# A nanobody against a Clostridium DUF4325 protein

The surface that this nanobody covered on the DUF4325 domain-containing protein from Clostridium combined a strand with accessible backbone, a hydrophobic patch on a neighbouring helix, and a rim of polar and charged side chains.

Target sequence: MKEILVKEVLGVNISAEDAIILKEMMNIDLGNNIVLDFKDIKDVPVAFFSSLLTETICKKGRDYVSEHLVVQNLSDIQAFRRVLLGTSCC

Starting nanobody: EVQLQASGGGLVQAGGSLRLSCAASGRTFSTNPMAWFRQAPGKEREFVTAISRNGDSTSYTDSVKGRFTISRDNAKNTVYLEMNSLKPEDTAVYYCATKEGSSWVFITYEDGLDYWGQGTQVTVSS

Predicted starting complex, target first:
Amino acid sequence: MKEILVKEVLGVNISAEDAIILKEMMNIDLGNNIVLDFKDIKDVPVAFFSSLLTETICKKGRDYVSEHLVVQNLSDIQAFRRVLLGTSCC
Amino acid sequence: EVQLQASGGGLVQAGGSLRLSCAASGRTFSTNPMAWFRQAPGKEREFVTAISRNGDSTSYTDSVKGRFTISRDNAKNTVYLEMNSLKPEDTAVYYCATKEGSSWVFITYEDGLDYWGQGTQVTVSS
């Protein structure tokens, strides 16, 4: 189990382009289960979640991502849910 | 249908310990992720801790890390919460909850759970 404190990796002001950094860290350890902790981050662009998740969902499957990832302290969890559940592959 | 029975609550002094249990009905439930939430008077229910279906992974809210330990015994369909170094701010009704399936990405959110126990009262006096 690996816990990633997002503010320590990306800072508190997140742009969609920052997702590439977090995606690469997450994919290294996803098989060992990951907690993404968004503590102290107020706003995350919806495009960040698409950039974070789409490739992995397409390669590994939505169920795999949902079984190996936990999200903590994200204020707009509904934006994340919409991307995770609604992402089309390709 | 899944039924959850939380027990083990009580009154303890600050610094004390309690062990909560959550017994579940059904084999499919014993292979599902489990969580503990708590609700203090006048506050919204908040996430405390969660455990993966096989027990190999756990998550904790910051305020309980190092003091609380979640574990499970799937042969008994039971999840445990060992609470040590209790503080008055831990006073709440503690609820166990689960969701159908093995997905747990939203386990830390109230609307990510499908089934809820009735809760057990924990009161920590100063």
């Amino acid at each position: 189990m690996k816990e990633i404190l997002v503010k320590e990796v990306l800072g508190v002001n997140i742009s969609a382009e920052d997702a590439i950094i977090l995606k690469e860290m997450m994919n290294i350890d996803l098989g060992n289960n990951i907690v993404l902790d968004f503590k102290d981050i107020k706003d995350v662009p919806v495009a960040f979640f698409s950039s974070l998740l789409t490739e992995t969902i397409c390669k590994k499957g939505r169920d795999y991502v949902s079984e190996h990832l936990v999200v903590q302290n994200l204020s707009d969890i509904q934006a994340f849910r919409r991307v995770l559940l609604g992402t089309s592959c390709c | 249908e899944v039924q959850l029975q939380a027990s083990g609550g009580g009154l303890v002094q600050a610094g004390g310990s309690l062990r909560l249990s959550c017994a579940a009905s059904g084999r499919t439930f014993s292979t599902n992720p489990m969580a503990w939430f708590r609700q203090a008077p006048g506050k919204e229910r908040e996430f405390v801790t969660a455990i993966s279906r096989n027990g190999d992974s756990t998550s904790y809210t910051d305020s309980v890390k190092g003091r609380f330990t979640i574990s499970r015994d799937n042969a008994k369909n039971t999840v445990y919460l060992e609470m040590n170094s209790l503080k008055p701010e831990d006073t709440a009704v503690y609820y166990c909850a689960t969701k159908e399936g093995s997905s747990w990405v939203f386990i830390t959110y109230e609307d990510g759970l499908d089934y809820w126990g009735q809760g057990t009262q924990v009161t920590v006096s100063s």

Residues are numbered sequentially along each chain, without an antibody numbering scheme. Every structure was predicted and every effect computed from the modelled interface, so nothing here was measured.

In the starting design, the binder's CDR3 ran along target strand residues L69 to Q72 and reached the helix bearing I77, F80, R81 and L84. CDR2 and the adjoining framework met target M1, E3, N33, K39 and Q72. Each variant was made from, and compared with, the best design so far, called the working design.

## S57G

The CDR2 edit S57G was predicted to boost binding. Serine had rested against target M1 and N33 and hydrogen-bonded to N33, whereas glycine only grazed them. Binder D56 took up a hydrogen bond to N33 and W104 also reached it, although binder V105 lost a backbone bond to target S66 and Y109 lost contact with target V71. Removing the side chain may have let its neighbours settle around N33. This variant became the working design.

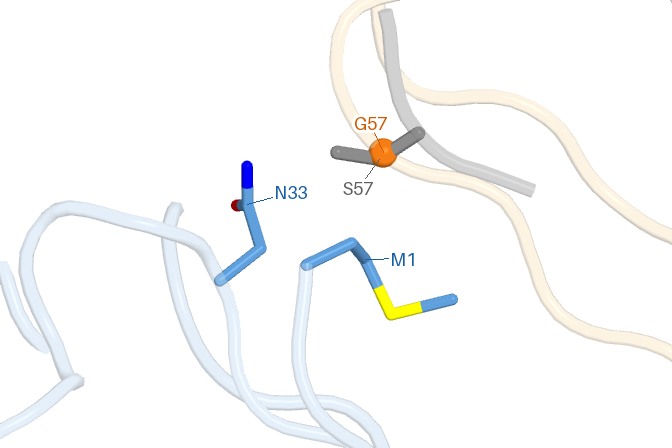
S57G beside target M1 and N33, with the old side chain in gray, the new residue in orange and target residues in blue. Throughout, dashed lines are the polar contacts of just the one model drawn; some don't hold up in repeat predictions, and the text doesn't count them.

## T108N

With T108N in CDR3, predicted affinity decreased sharply, and the edit was dropped. Like threonine, asparagine hydrogen-bonded to the backbone of target V71 and lay against Q72, so the contacts did not explain the loss.

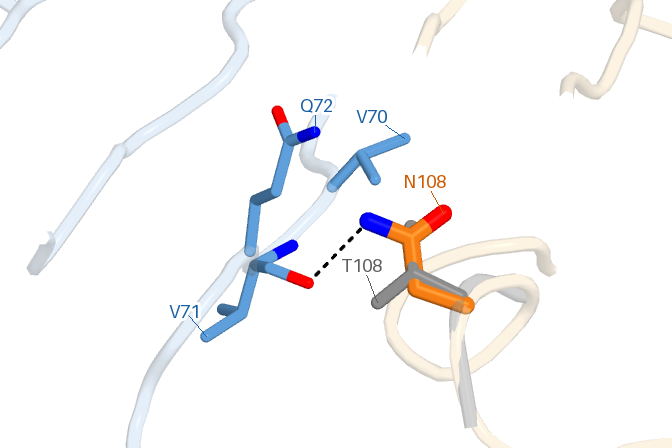
T108N with target V70, V71 and Q72.

## G57P

The G57P variant underperformed in silico. Glycine had lightly touched target M1 and N33, while proline brushed only M1, and the backbone hydrogen bond between binder Y60 and target Q72 disappeared. Proline's restricted backbone may have shifted the segment following CDR2. Glycine stayed.

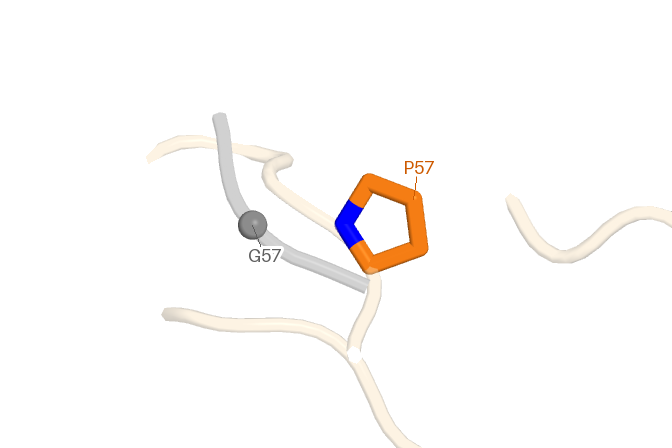
G57P, with the old binder laid onto the new pose and no target residue close enough to draw.

## S52N

The variant carrying S52N in CDR2 was predicted to bind better. Serine had made no steady target contact, and asparagine just reached target N33, while binder W104 lost its contact with that residue. The longer polar side chain may have suited this rim, but so faint a contact offered little explanation. S52N joined S57G in the working design.

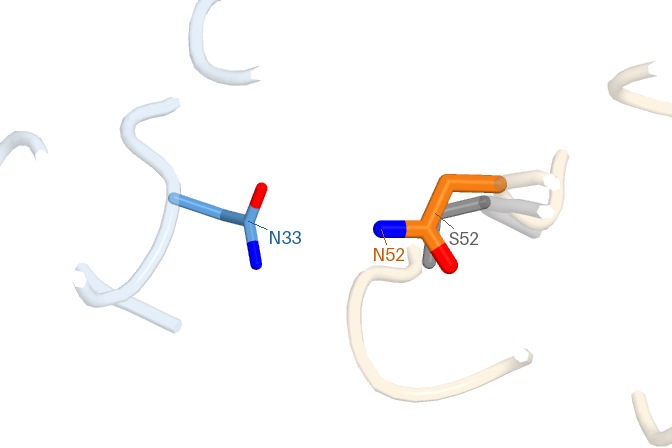
S52N near target N33.

## I107K

The CDR3 edit I107K was predicted to diminish binding greatly and was discarded. Isoleucine had sat against target V70, a pairing of two nonpolar side chains. The lysine variant could not be placed reliably on the target, leaving its contacts unknown. The cost of burying a charge beside valine was a plausible cause.

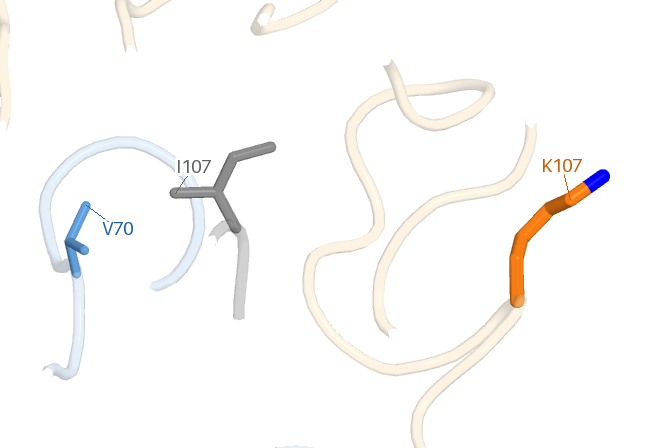
I107K and target V70, with the variant laid onto the earlier design's pose.

## T108L

T108L underperformed by a wide margin in silico. Leucine still touched target Q72 but had no hydroxyl to bond with the V71 backbone, and binder S59 and Y60 lost their hydrogen bonds to Q72. New contacts from binder V105 and F106 to target V71 evidently did not compensate. Since asparagine had also fared poorly, threonine's compact shape may have mattered alongside its polarity. Threonine was retained.

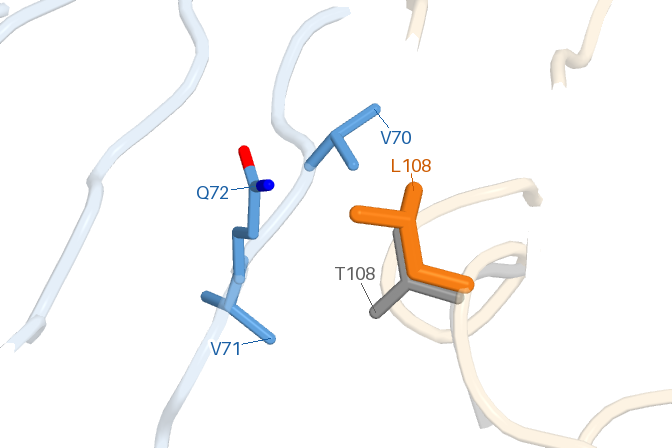
T108L against target V70, V71 and Q72.

## S102K

Predicted affinity was essentially unchanged by S102K in CDR3, and the edit was not adopted. Lysine kept serine's contact with target E67 but lost the hydrogen bond, and no salt bridge formed despite the opposite charges. That hydrogen bond therefore appeared dispensable.

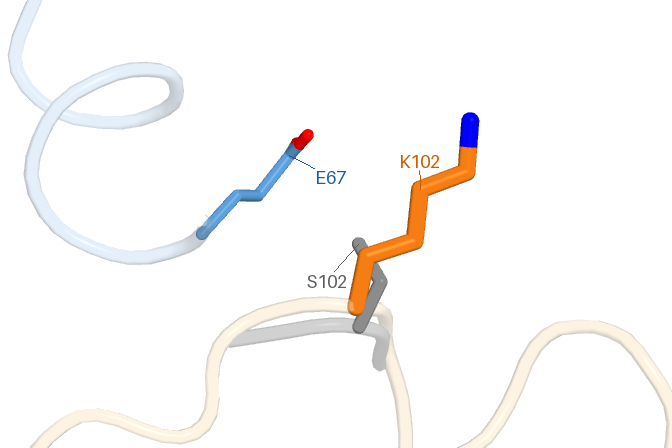
S102K beside target E67.

## T31S

The CDR1 edit T31S left predicted binding about where it was. Neither residue touched the target steadily, so losing a methyl group probably had little bearing on the interface. The working design kept threonine.

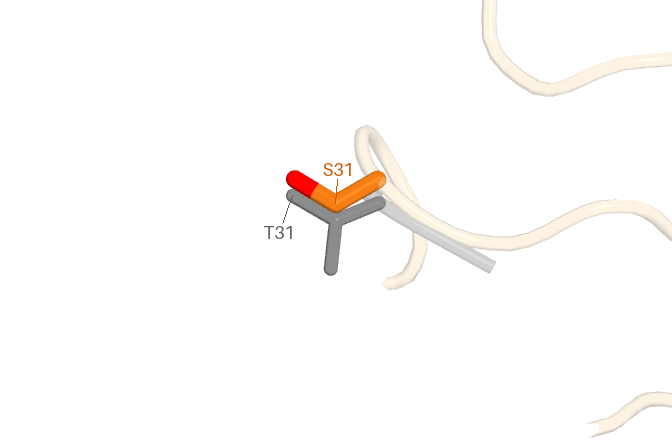
T31S, with no target residue near enough to be shown.

## F106D

The variant with F106D in CDR3 performed on a par with the working design in silico and was not carried forward. Phenylalanine had spread across target I77, F80, R81 and L84. Aspartate kept only I77 and R81 but formed a salt bridge with the arginine. Elsewhere, binder R53 paired with target E67 and binder Y109 gained contact with target L74, while I107 came away from target V70. Charge pairing may have offset the lost hydrophobic contact, since this helix offered both kinds of partner.

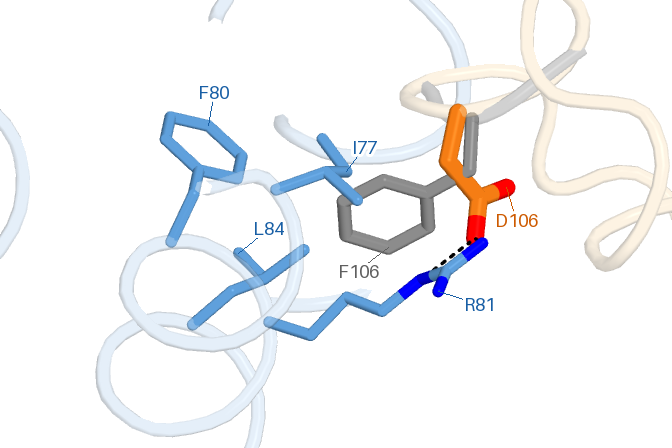
F106D among target I77, F80, R81 and L84.

## T108I

The T108I variant was predicted to bind far worse and was set aside. Isoleucine preserved threonine's branching and its contact with target Q72, but lost the hydrogen bond to the V71 backbone. Binder R53 gained a salt bridge to target E67, and V105 a contact with target V71. Branching alone seemed insufficient in a larger, wholly nonpolar side chain.

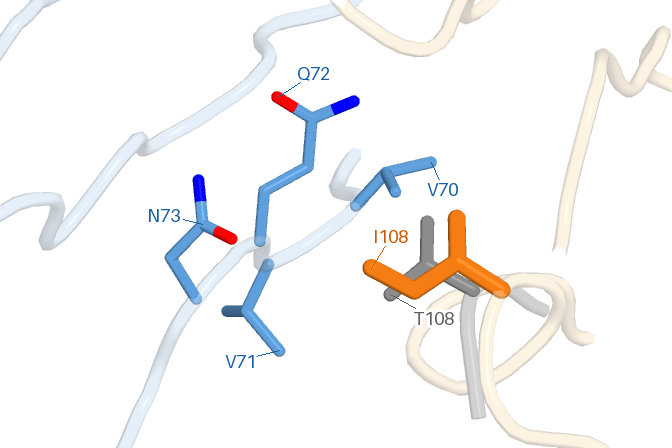
T108I with target V70, V71, Q72 and N73.

## Y109N

A large decrease in predicted affinity followed the CDR3 edit Y109N. Tyrosine had leaned on target I77 and hydrogen-bonded to the L74 backbone, whereas asparagine scarcely reached I77. The R53 salt bridge to target E67 appeared, but binder V105 lost its packing against target L69, T108 its contact with Q72, and D111 its salt bridge with R81. Tyrosine, which was kept, may have braced much of the loop.

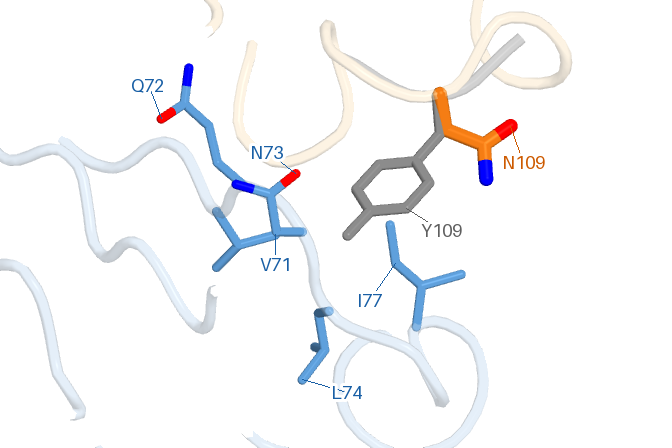
Y109N with the target segment V71 to L74 and I77.

## Y109R

Y109R was predicted to diminish binding severely and was rejected. Arginine was long enough to keep contact with target I77, yet did not reproduce the bond to L74. Backbone hydrogen bonds from binder Y60 to target Q72 and from binder V105 to target L69 also vanished, despite new contacts for R53 and V105. A flexible, charged chain was apparently a poor substitute for a rigid ring.

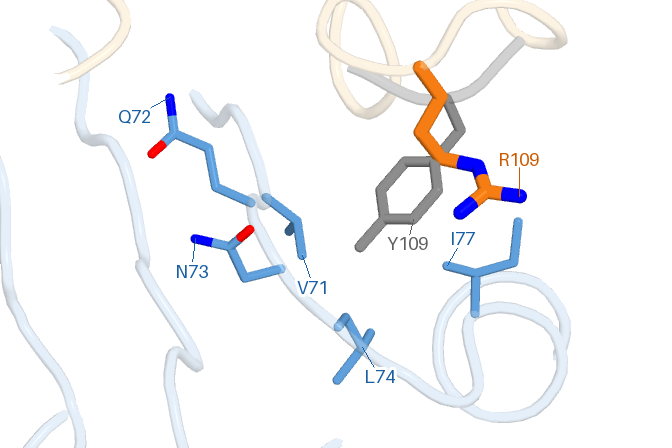
Y109R near target V71, Q72, N73, L74 and I77.

## T58L

In CDR2, T58L made no appreciable difference to predicted binding. Both threonine and leucine only skimmed target M1 and V35, so the added hydrophobic bulk seemed to find nothing more to cover. The edit was left out.

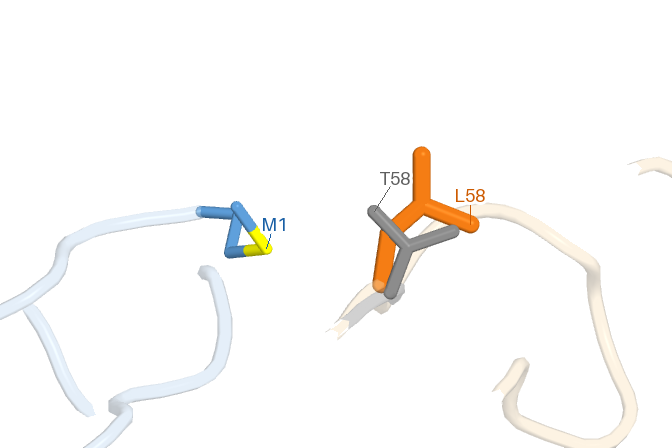
T58L near target M1.

## Y109F

Predicted affinity decreased with Y109F. Phenylalanine kept the contact with target I77 and added one with V71, but lacked the hydroxyl that had bonded to the L74 backbone. The loss was milder than with asparagine or arginine, suggesting that the ring and the hydroxyl each contributed. Tyrosine remained.

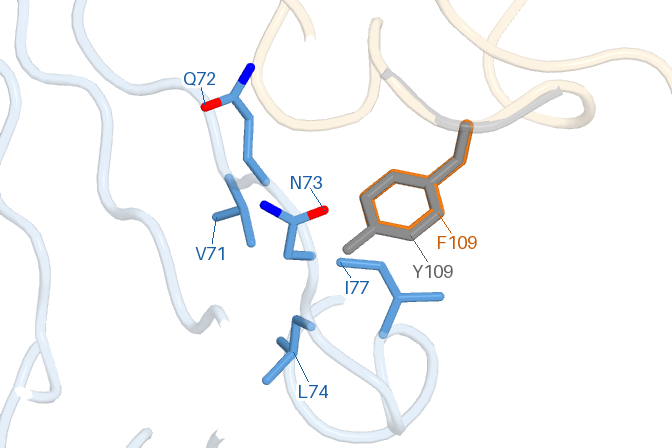
Y109F alongside target V71 to L74 and I77.

## N52Q

The N52Q variant was predicted to bind about as well as the working design. Where asparagine had grazed target N33, glutamine hydrogen-bonded to the backbone of target E67, and binder R53 formed a salt bridge with that residue. Binder D56 exchanged its bond to N33 for one involving backbone, and W104 touched N33 again. The extra contacts brought no computed advantage, and asparagine stayed.

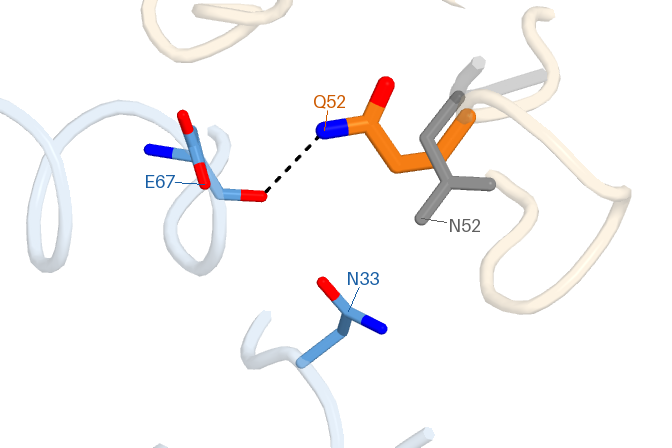
N52Q with target N33 and E67.

## T108R

In silico, T108R underperformed heavily and was not kept. Arginine lay against target V70 and Q72 and hydrogen-bonded to Q72, but gave up threonine's bond to the V71 backbone. Binder S59 and Y60 lost their bonds to Q72, and D56 its bond to target N33, although R53, W104 and V105 gained contacts. As with the other replacements here, a larger side chain may have fitted poorly against the strand.

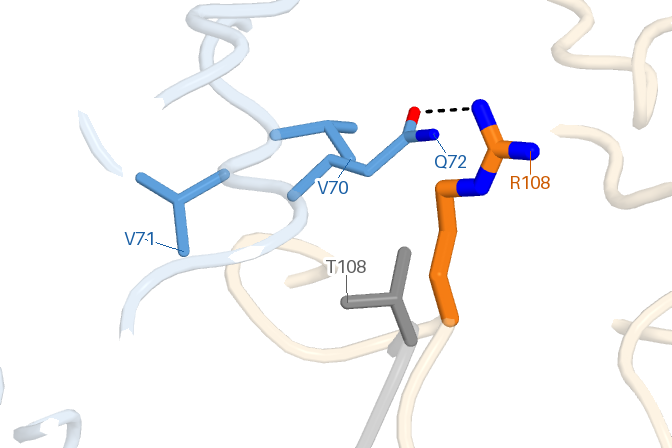
T108R beside target V70, V71 and Q72.

## The resulting design

The best design overall carried S52N and S57G. It was predicted to bind better than the starting nanobody, and its interface was modelled with confidence.

Final sequence: EVQLQASGGGLVQAGGSLRLSCAASGRTFSTNPMAWFRQAPGKEREFVTAINRNGDGTSYTDSVKGRFTISRDNAKNTVYLEMNSLKPEDTAVYYCATKEGSSWVFITYEDGLDYWGQGTQVTVSS

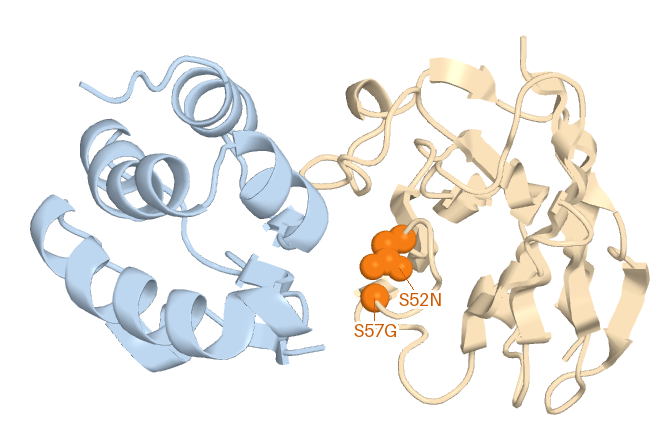
The whole final complex, with the target in pale blue, the binder in pale orange and the S52N and S57G sites as orange spheres.

## What this target wants from a binder

The predictions favored a CDR3 that paired with the target's backbone while covering the nonpolar side chains nearby. Binder W104 and V105 did both, although neither was varied. The clearest preferences lay just beyond them: a nonpolar I107 against target V70, a compact T108 bonded to the V71 backbone, and Y109 with its ring on target I77 and its hydroxyl at the L74 backbone. Binder position 106 accepted either an aromatic ring on the helix or an acid paired with target R81.

At the rim, the final model held salt bridges from binder D62, K65 and D111 to target K39, E3 and R81, respectively, and hydrogen bonds from binder S59 and Y60 to target Q72. The predicted gains came from CDR2, with glycine at 57 and an amide at 52, while the edits tried at 31, 58 and 102 were neutral.

The predictions disfavored proline at 57, lysine at 107, every larger residue tried at 108, and loss of either the ring or the hydroxyl at 109. Contacts gained elsewhere did not make up for replacing T108 or Y109.